The starting design is a 123-residue nanobody that rests its CDR2, its CDR3 and part of its framework against helices and loops of a VapC family toxin from a Methanobrevibacter type II toxin-antitoxin system. All structures and outcomes here are computed, and none has been tested experimentally.

Target: MIFLDSTYLIGLMIDNDDYHEQAHQLRPIIDKERKLINNTVLVEVLNSLKKNNHKIGLDEIVDTLLNLDKVVFLTSEDYNESLKLFKYYNLSVNYSDCTIVKTMMDNNVSVVVSFDSDFDKIKGIRRIYL

Starting design: EVQLVESGGGLVQPGGSLRLSCAASGFTFSDYAMSWVRQAPGKGLEWIGVILSDGLTFYNPSLKSLVTISRDNSKNTLYLQMNSLRAEDTATYYCARPPEGGIGFNNFGFLIWGQGTTVTVSS

Computed backbone of the complex, before any changes:
């Protein structure tokens, strides 16, 4: 199972995104894997639709995301533990990325599909980006 | 060089408790996060949890109620306390050191491993 970061999903869905071609090159490989996201990714993907004035059916996008192999909705305890990670890395990793790492830890997932190099600051996580 | 030696394994009855130890040498123990990982017979590796250099702990959610990780930096020793043991907790238990700045929850190629200690839960 692999974690899908919002940068990958946005790259797939937004035609003029900087990572559009890279995301589509990865898709045949990633489609073969079981896929994990959390509500941090869901929020970031949906916000990108507003920012880019995206007109594709919102219901279809939400349905696609919620039907991934696993979708984790973070609890208050998860946010508190993510804040501890944020402090431990001396604020060098975005808090949103700390919530992603927390979800990965809880699900024993060490591979993230992301175009965000900040994940490289966390040793033991493998980032797939091409 | 770097050595990790687990101890405290053995036979325990269901519902019992056991404390595993990991003696560390050859590096500055207090600078590193330390992990526990287990492997049940015929199964893959399962991450138990990690204790960071500052004492902060993270656990596999499926095991969180059963285990407590602690460290004594003055003795270069990592501990795993296990309670309410079940037959499915029968496994070889490993301590592991992630790279400096790592958290070591599932990247087995980057961990330095101990030899393991076997826990058998049987009536």
């Amino acid at each position: 199972m692999i974690f899908l970061d919002s940068t990958y999903l946005i790259g797939l869905m937004i035609d003029n995104d900087d990572y559009h071609e890279q995301a589509h090159q990865l898709r045949p490989i990633i489609d073969k894997e079981r896929k994990l996201i959390n509500n941090t990714v869901l929020v970031e993907v949906l916000n990108s639709l507003k920012k880019n004035n995206h007109k594709i059916g919102l219901d279809e996008i939400v349905d696609t995301l919620l039907n991934l192999d696993k979708v984790v909705f973070l609890t208050s305890e998860d946010y508190n533990e993510s804040l501890k990670l944020f402090k431990y890395y001396n604020l060098s990793v975005n808090y949103s990325d700390c919530t992603i790492v927390k979800t990965m830890m809880d699900n024993n997932v060490s591979v993230v599909v992301s175009f965000d190099s900040d994940f490289d600051k966390i040793k033991g996580i493998r980032r797939i980006y091409l | 060089e770097v050595q990790l030696v687990e101890s405290g394994g053995g036979l325990v009855q269901p519902g019992g408790s056991l404390r595993l130890s990991c003696a560390a040498s050859g590096f500055t123990f207090s600078d590193y996060a330390m992990s526990w990982v287990r492997q049940a017979p015929g199964k893959g590796l399962e991450w138990i949890g990690v204790i960071l250099s500052d004492g902060l702990t993270f656990y596999n959610p499926s095991l969180k109620s059963l285990v407590t990780i602690s460290r004594d930096n003055s003795k270069n020793t990592l501990y795993l306390q296990m309670n309410s043991l079940r037959a499915e907790d029968t496994a070889t238990y490993y301590c592991a050191r992630p790279p400096e700045g790592g958290i070591g929850f599932n990247n087995f190629g980057f961990l330095i491993w101990g030899q393991g200690t076997t826990v058998t839960v049987s009536s």

Numbering is sequential along each chain, and residues belong to the binder unless marked as the target's. In CDR2, Leu52, Ser53 and Asp54 surround target Tyr88, while Phe58 lies across target Glu81, Leu85, Lys102 and Met105. Target Met105 also meets framework Trp47 and CDR3 residues Ile103 and Phe105. Each mutant is made from and compared with the template, the best design so far.

Mutating Pro99 to Gly in CDR3 has a negative predicted effect. The proline rests against target Lys123, whereas the mutant cannot be placed reliably on the target. Glycine may leave the loop too flexible.

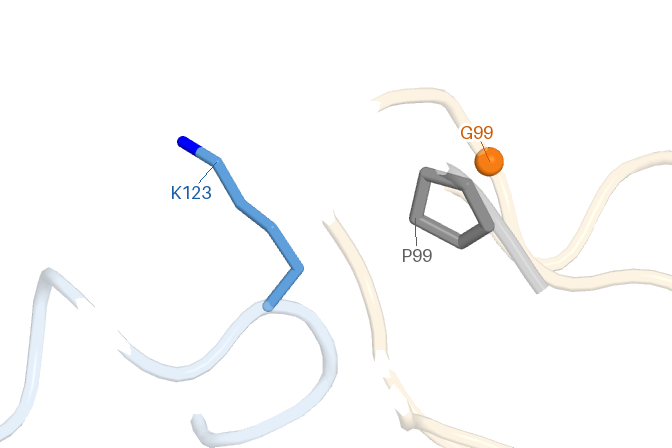
Pro99 to Gly on the template's pose, with the old side chain gray, the new residue orange and target Lys123 blue. Here and below, any dashes link polar atoms that lie close in one sampled model; the discussion ignores those that don't recur across predictions.

Asp54 to Ile in CDR2 is disfavored by the calculation. The aspartate lies against target Tyr88, and no clear binding mode emerges with isoleucine. A branched hydrophobic group may suit this position less than a small polar one.

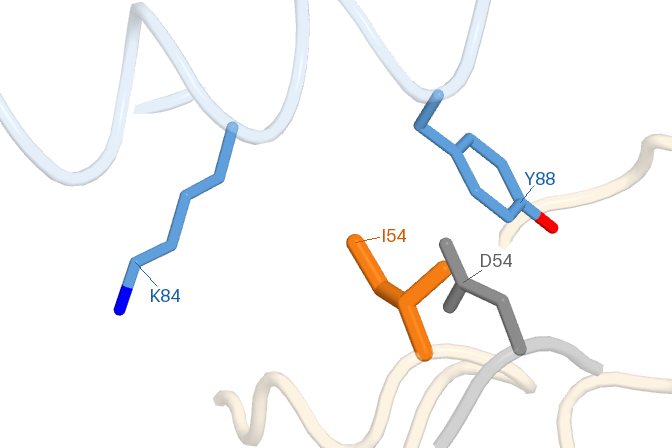
Asp54 to Ile beside target Lys84 and Tyr88.

For the CDR3 combination of Pro99 to Gly, Phe105 to Leu and Phe110 to Leu, the predicted effect is negative. In the template, Phe105 covers a largely hydrophobic patch including target Met104, Met105 and Ile125, while Phe110 grazes target Gly124. The mutant's position is uncertain, and Gly99, already disfavored alone, could be sufficient cause.

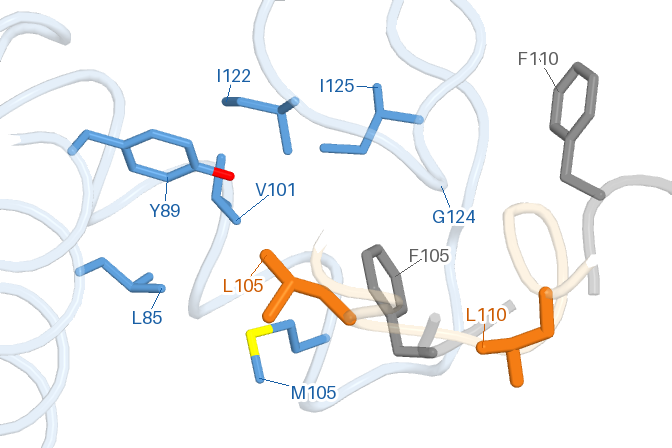
Phe105 to Leu and Phe110 to Leu near target Met105, Gly124 and Ile125.

Changing Phe105 to Leu, Asn106 to Ser and Asn107 to Asp in CDR3 is neutral in the calculation, and the template stays. Leu105 keeps target Met104, Met105 and Ile125. Ser106 loses the hydrogen bonds to target Asn108, and Asp107 trades a bond to target Gly124 for one to target Ser110. Gains and losses may roughly cancel.

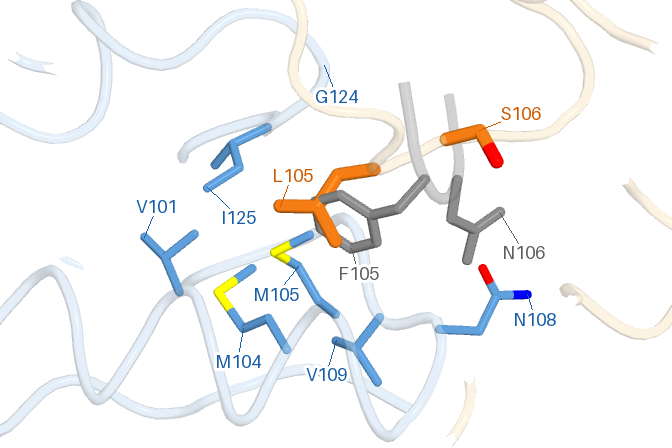
Phe105 to Leu and Asn106 to Ser near target Met104, Met105 and Asn108.

Glu100 to Phe with Asn106 to Thr, both in CDR3, is disfavored. Glu100 only brushes target Lys123, while Asn106 hydrogen-bonds to target Asn108. With no dependable model of the mutant complex, the two effects cannot be separated.

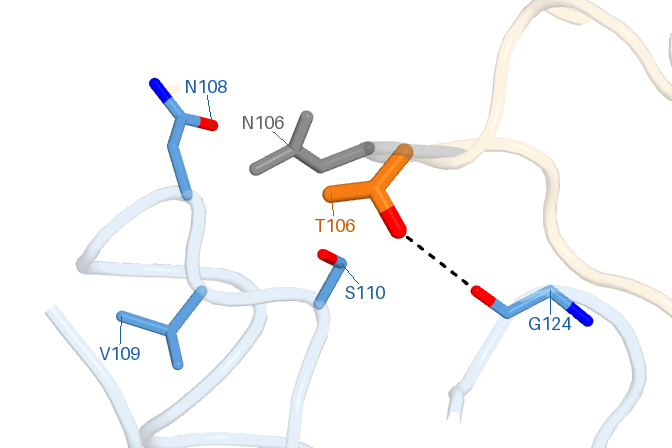
Asn106 to Thr beside target Asn108, Ser110 and Gly124.

Pairing Gly102 to Tyr with Phe105 to Val gives a negative predicted effect. Gly102 skims target Lys123, and the mutant finds no settled position. Tyrosine may restrict the CDR3 backbone, or valine may be too short for the patch that Phe105 covers.

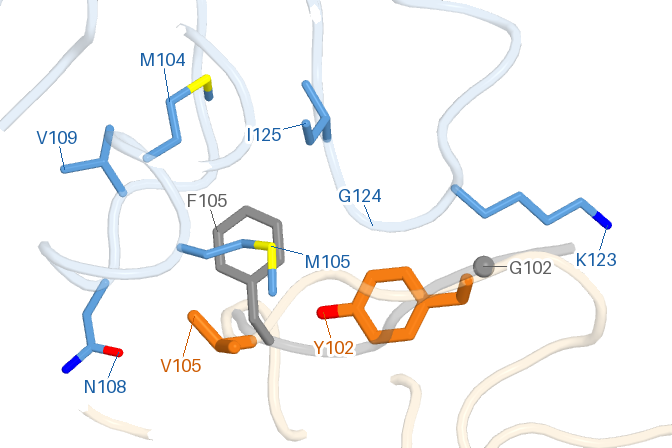
Gly102 to Tyr and Phe105 to Val near target Met104, Met105 and Lys123.

A CDR2 mutant carrying Ser53 to Val, Asp54 to Leu and Phe58 to Trp is disfavored by the calculation. Its placement is unresolved. Valine lacks the hydroxyl that serine can offer target Tyr88, and tryptophan may crowd the site between target Leu85 and Met105, but no single cause is isolated.

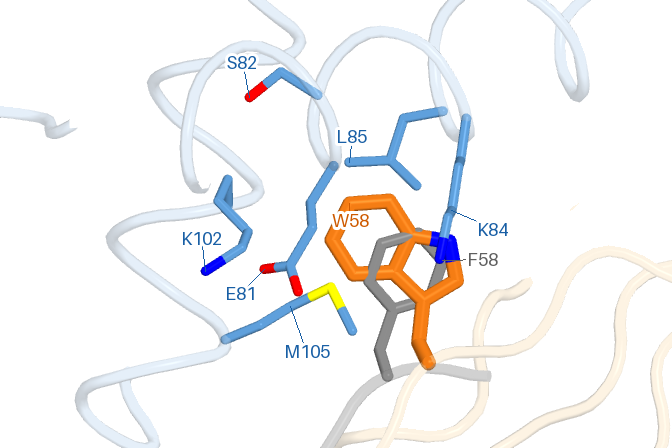
Phe58 to Trp among target Glu81, Leu85, Lys102 and Met105.

With Ser53 to Thr and Leu56 to Phe in CDR2, the predicted effect is positive, and both enter the template. Leu56 meets only target Lys84, whereas Phe56 also reaches target Glu81, plausibly by covering the aliphatic stems of both. Thr53 gives up the hydrogen bond to target Tyr88, but that tyrosine gains packing from Ala33 and Ile103 and a hydrogen bond from the Gly102 backbone. Either mutation could be responsible.

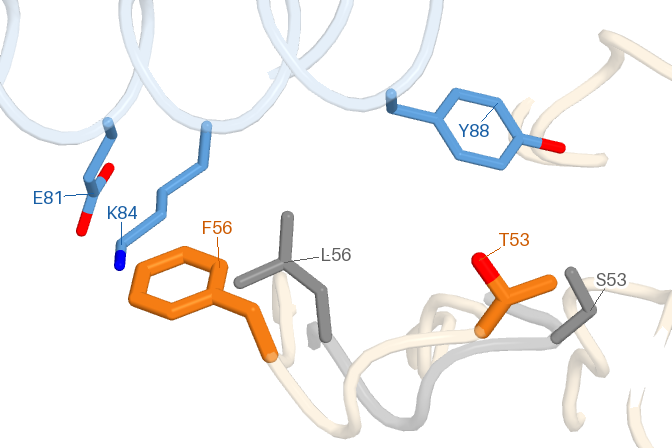
Ser53 to Thr and Leu56 to Phe beside target Glu81, Lys84 and Tyr88.

Together, Leu52 to Phe, Thr53 to Trp and Phe110 to Glu are strongly disfavored. Leu52 sits against target Tyr88, Thr53 is at that ring's fringe, and Phe110 has no steady partner. No credible complex results, perhaps because two larger rings overfill the space around the tyrosine.

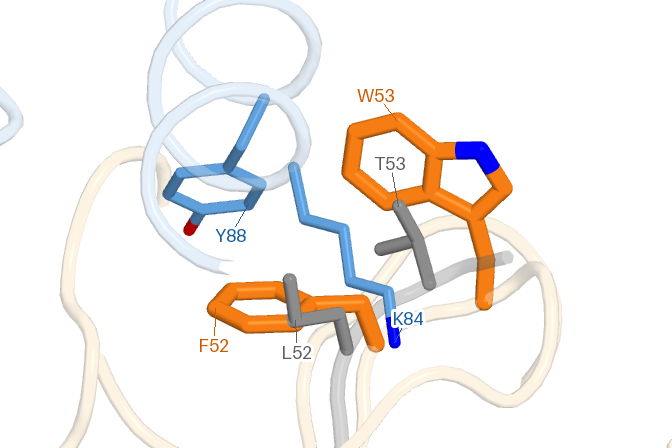
Leu52 to Phe and Thr53 to Trp beside target Lys84 and Tyr88.

Phe110 to Leu alone is favored by the calculation and is carried forward. The leucine makes only glancing contact with target Gly124, but the Gly101 backbone gains hydrogen bonds to target Tyr89 and Lys123, while Ile103 leaves target Tyr88. The benefit seems indirect, possibly a resettling of CDR3.

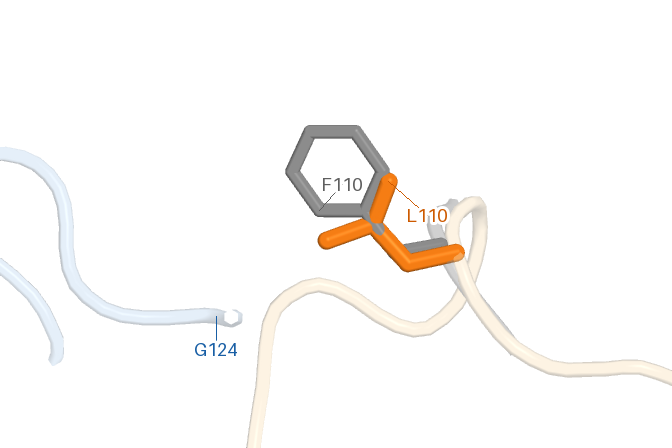
Phe110 to Leu near target Gly124.

As a single mutation, Asn106 to Thr has a positive predicted effect and joins the template. Both residues lean on target Ser110, so the local contacts do not explain the gain, although framework Lys64 acquires a salt bridge to target Glu81. This suggests that Phe100 hurt the earlier pair, though the template has since changed.

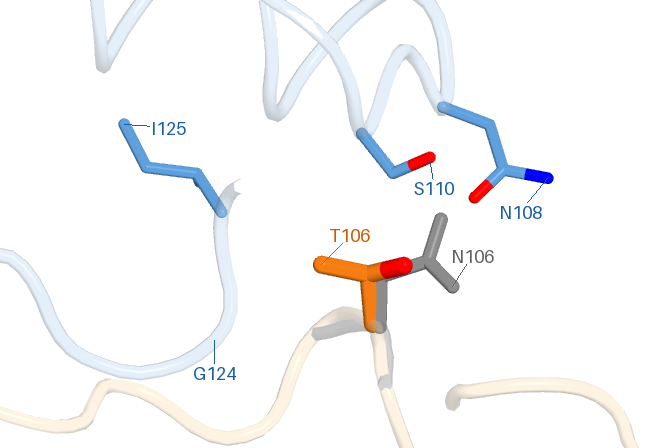
Asn106 to Thr near target Asn108, Ser110, Gly124 and Ile125.

The predicted effect of Pro99 to Leu is strongly negative. The proline now hardly reaches target Lys123, yet replacing it leaves the complex ill defined. In this template it probably matters more for loop shape than for contact.

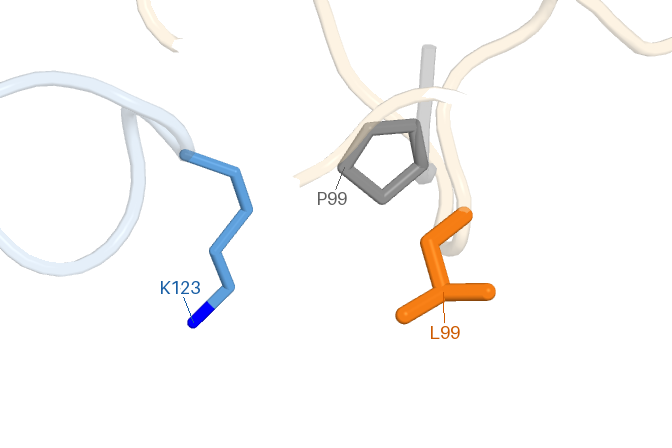
Pro99 to Leu, laid onto the template's pose, beside target Lys123.

Leu52 to Lys in CDR2 is strongly disfavored. Leucine gives target Tyr88 a nonpolar surface to lie against, and the lysine mutant has no reliable placement. Burying a charge beside that ring is likely to be costly.

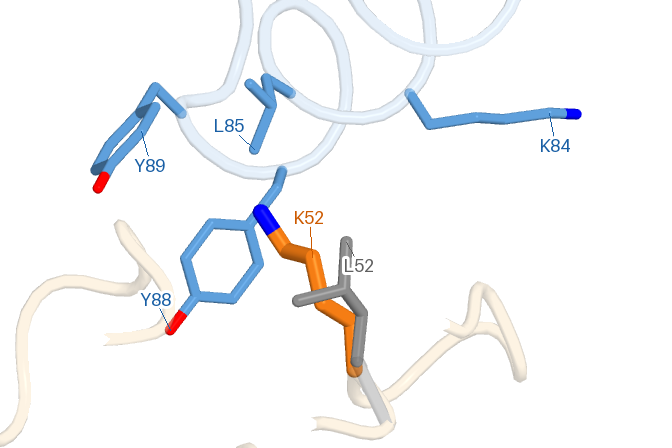
Leu52 to Lys, laid onto the template's pose, near target Leu85 and Tyr88.

Combining Pro99 to Leu, Phe108 to Glu and Leu111 to Asp in CDR3 is favored, and this mutant becomes the template. Leu99 presses against target Lys123, Ile103 reaches target Leu85, and Thr106 hydrogen-bonds to the backbone of target Gly124. Glu108 scarcely meets the target, and Asp111 has no steady contact. Since Leu99 alone is strongly disfavored, one or both acidic residues may let the loop adopt a shape that accommodates it.

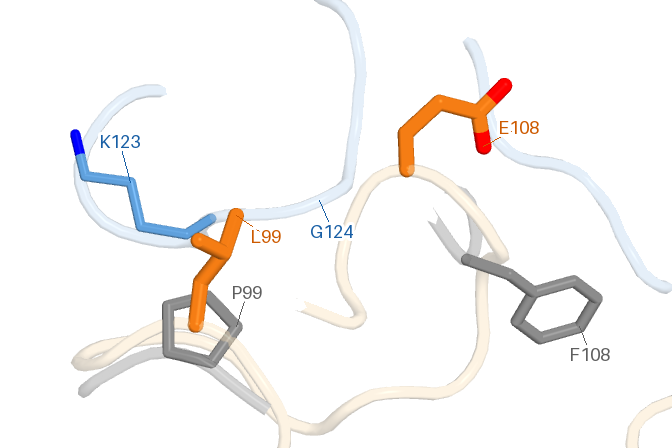
Pro99 to Leu and Phe108 to Glu near target Lys123 and Gly124.

Thr53 to Ala with Phe105 to Ile has a strongly negative predicted effect. Position 53 remains marginal to target Tyr88, whereas Ile105 keeps target Met105 but loses target Met104 and Ile125. Backbone hydrogen bonds to target Tyr88 and Lys123 also disappear. Poorer coverage of the hydrophobic patch is plausible, though neither mutation is tested alone.

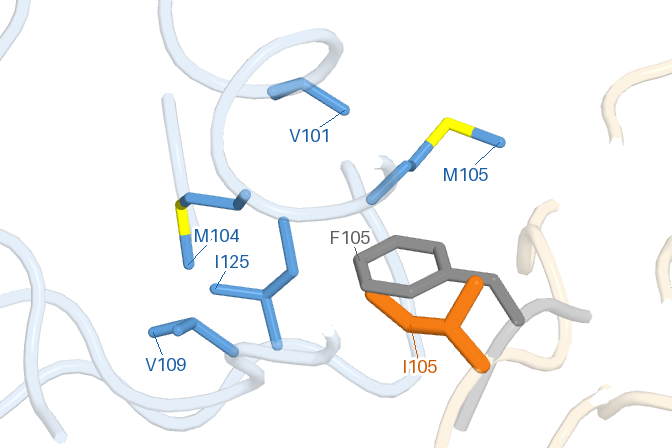
Phe105 to Ile among target Met104, Met105 and Ile125.

By itself, Phe105 to Leu is strongly disfavored by the calculation. Leucine retains target Met104, Met105 and Ile125, but Phe56 leaves target Glu81, Leu99 leaves target Lys123, and Gly101 loses its bond to target Tyr89, as other contacts form. The smaller side chain may shift the whole binder. The earlier neutral mutant also carries Leu105, so the cost seems to depend on the surrounding sequence.

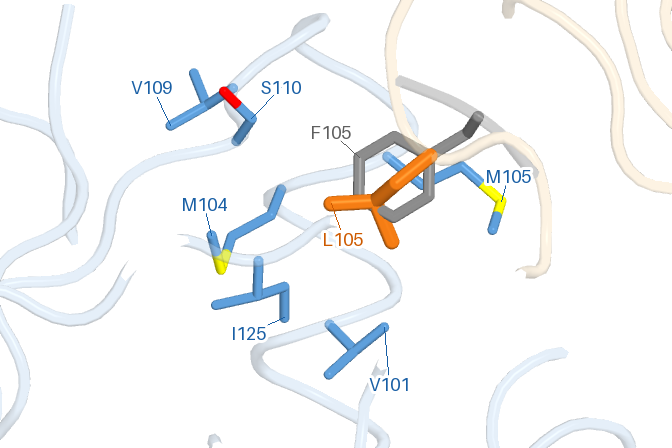
Phe105 to Leu among target Met104, Met105 and Ile125.

For Ile103 to Thr in CDR3, the predicted effect is strongly negative. Isoleucine nestles among target Leu85, Tyr88, Tyr89 and Met105. Threonine makes only faint contacts, and Gly101 loses its hydrogen bonds to target Tyr89 and Lys123. A smaller, polar side chain probably cannot anchor the loop in this hydrophobic site.

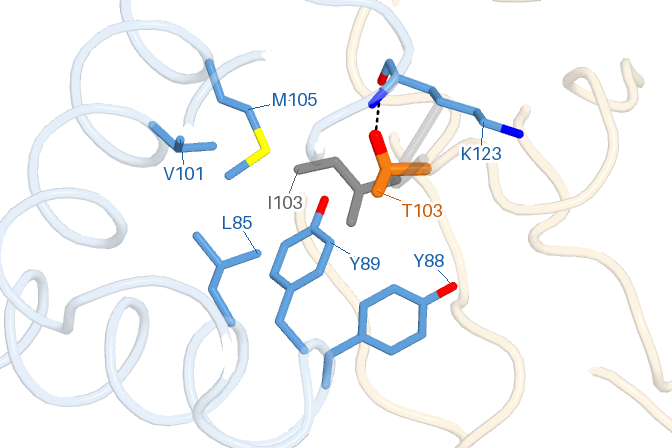
Ile103 to Thr among target Leu85, Tyr88, Tyr89 and Met105.

The best design overall carries Ser53 to Thr, Leu56 to Phe, Pro99 to Leu, Asn106 to Thr, Phe108 to Glu, Phe110 to Leu and Leu111 to Asp. The calculation strongly favors it over the starting design and models its interface with confidence.

Final design: EVQLVESGGGLVQPGGSLRLSCAASGFTFSDYAMSWVRQAPGKGLEWIGVILTDGFTFYNPSLKSLVTISRDNSKNTLYLQMNSLRAEDTATYYCARPLEGGIGFTNEGLDIWGQGTTVTVSS

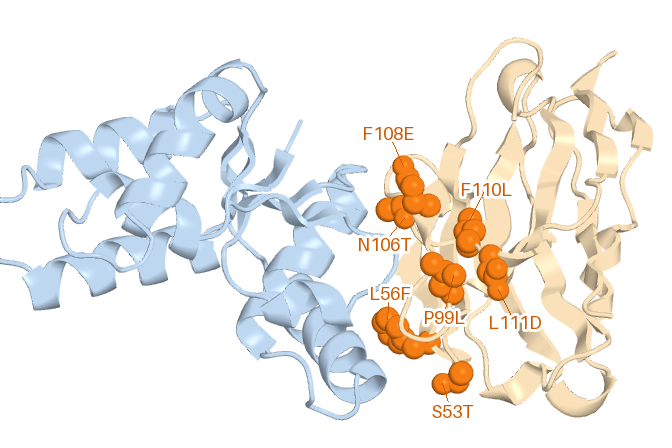
The final complex, with the target pale blue, the binder pale orange and the mutated side chains as orange spheres.

Against this target, the predictions favor hydrophobic coverage of the surface running from target Leu85 and Tyr88 to target Met104, Met105 and Ile125. CDR3 supplies it through aliphatic Ile103 and aromatic Phe105. CDR2 adds Leu52 against target Tyr88 and phenylalanines at 56 and 58, both reaching target Glu81. Around this core, the favored design keeps glycines at 101 and 102, whose backbones hydrogen-bond to the target, along with threonine at 106 and leucine at 110.

The predictions argue against a polar residue at 103, a smaller one at 105, a charge at 52, isoleucine at 54 and the bulkier CDR2 combinations tried at 52 to 54. At position 99 they disfavor glycine, and they favor leucine only when it comes with Glu108 and Asp111, so CDR3 is best judged as a whole loop, including residues that make little contact with the target.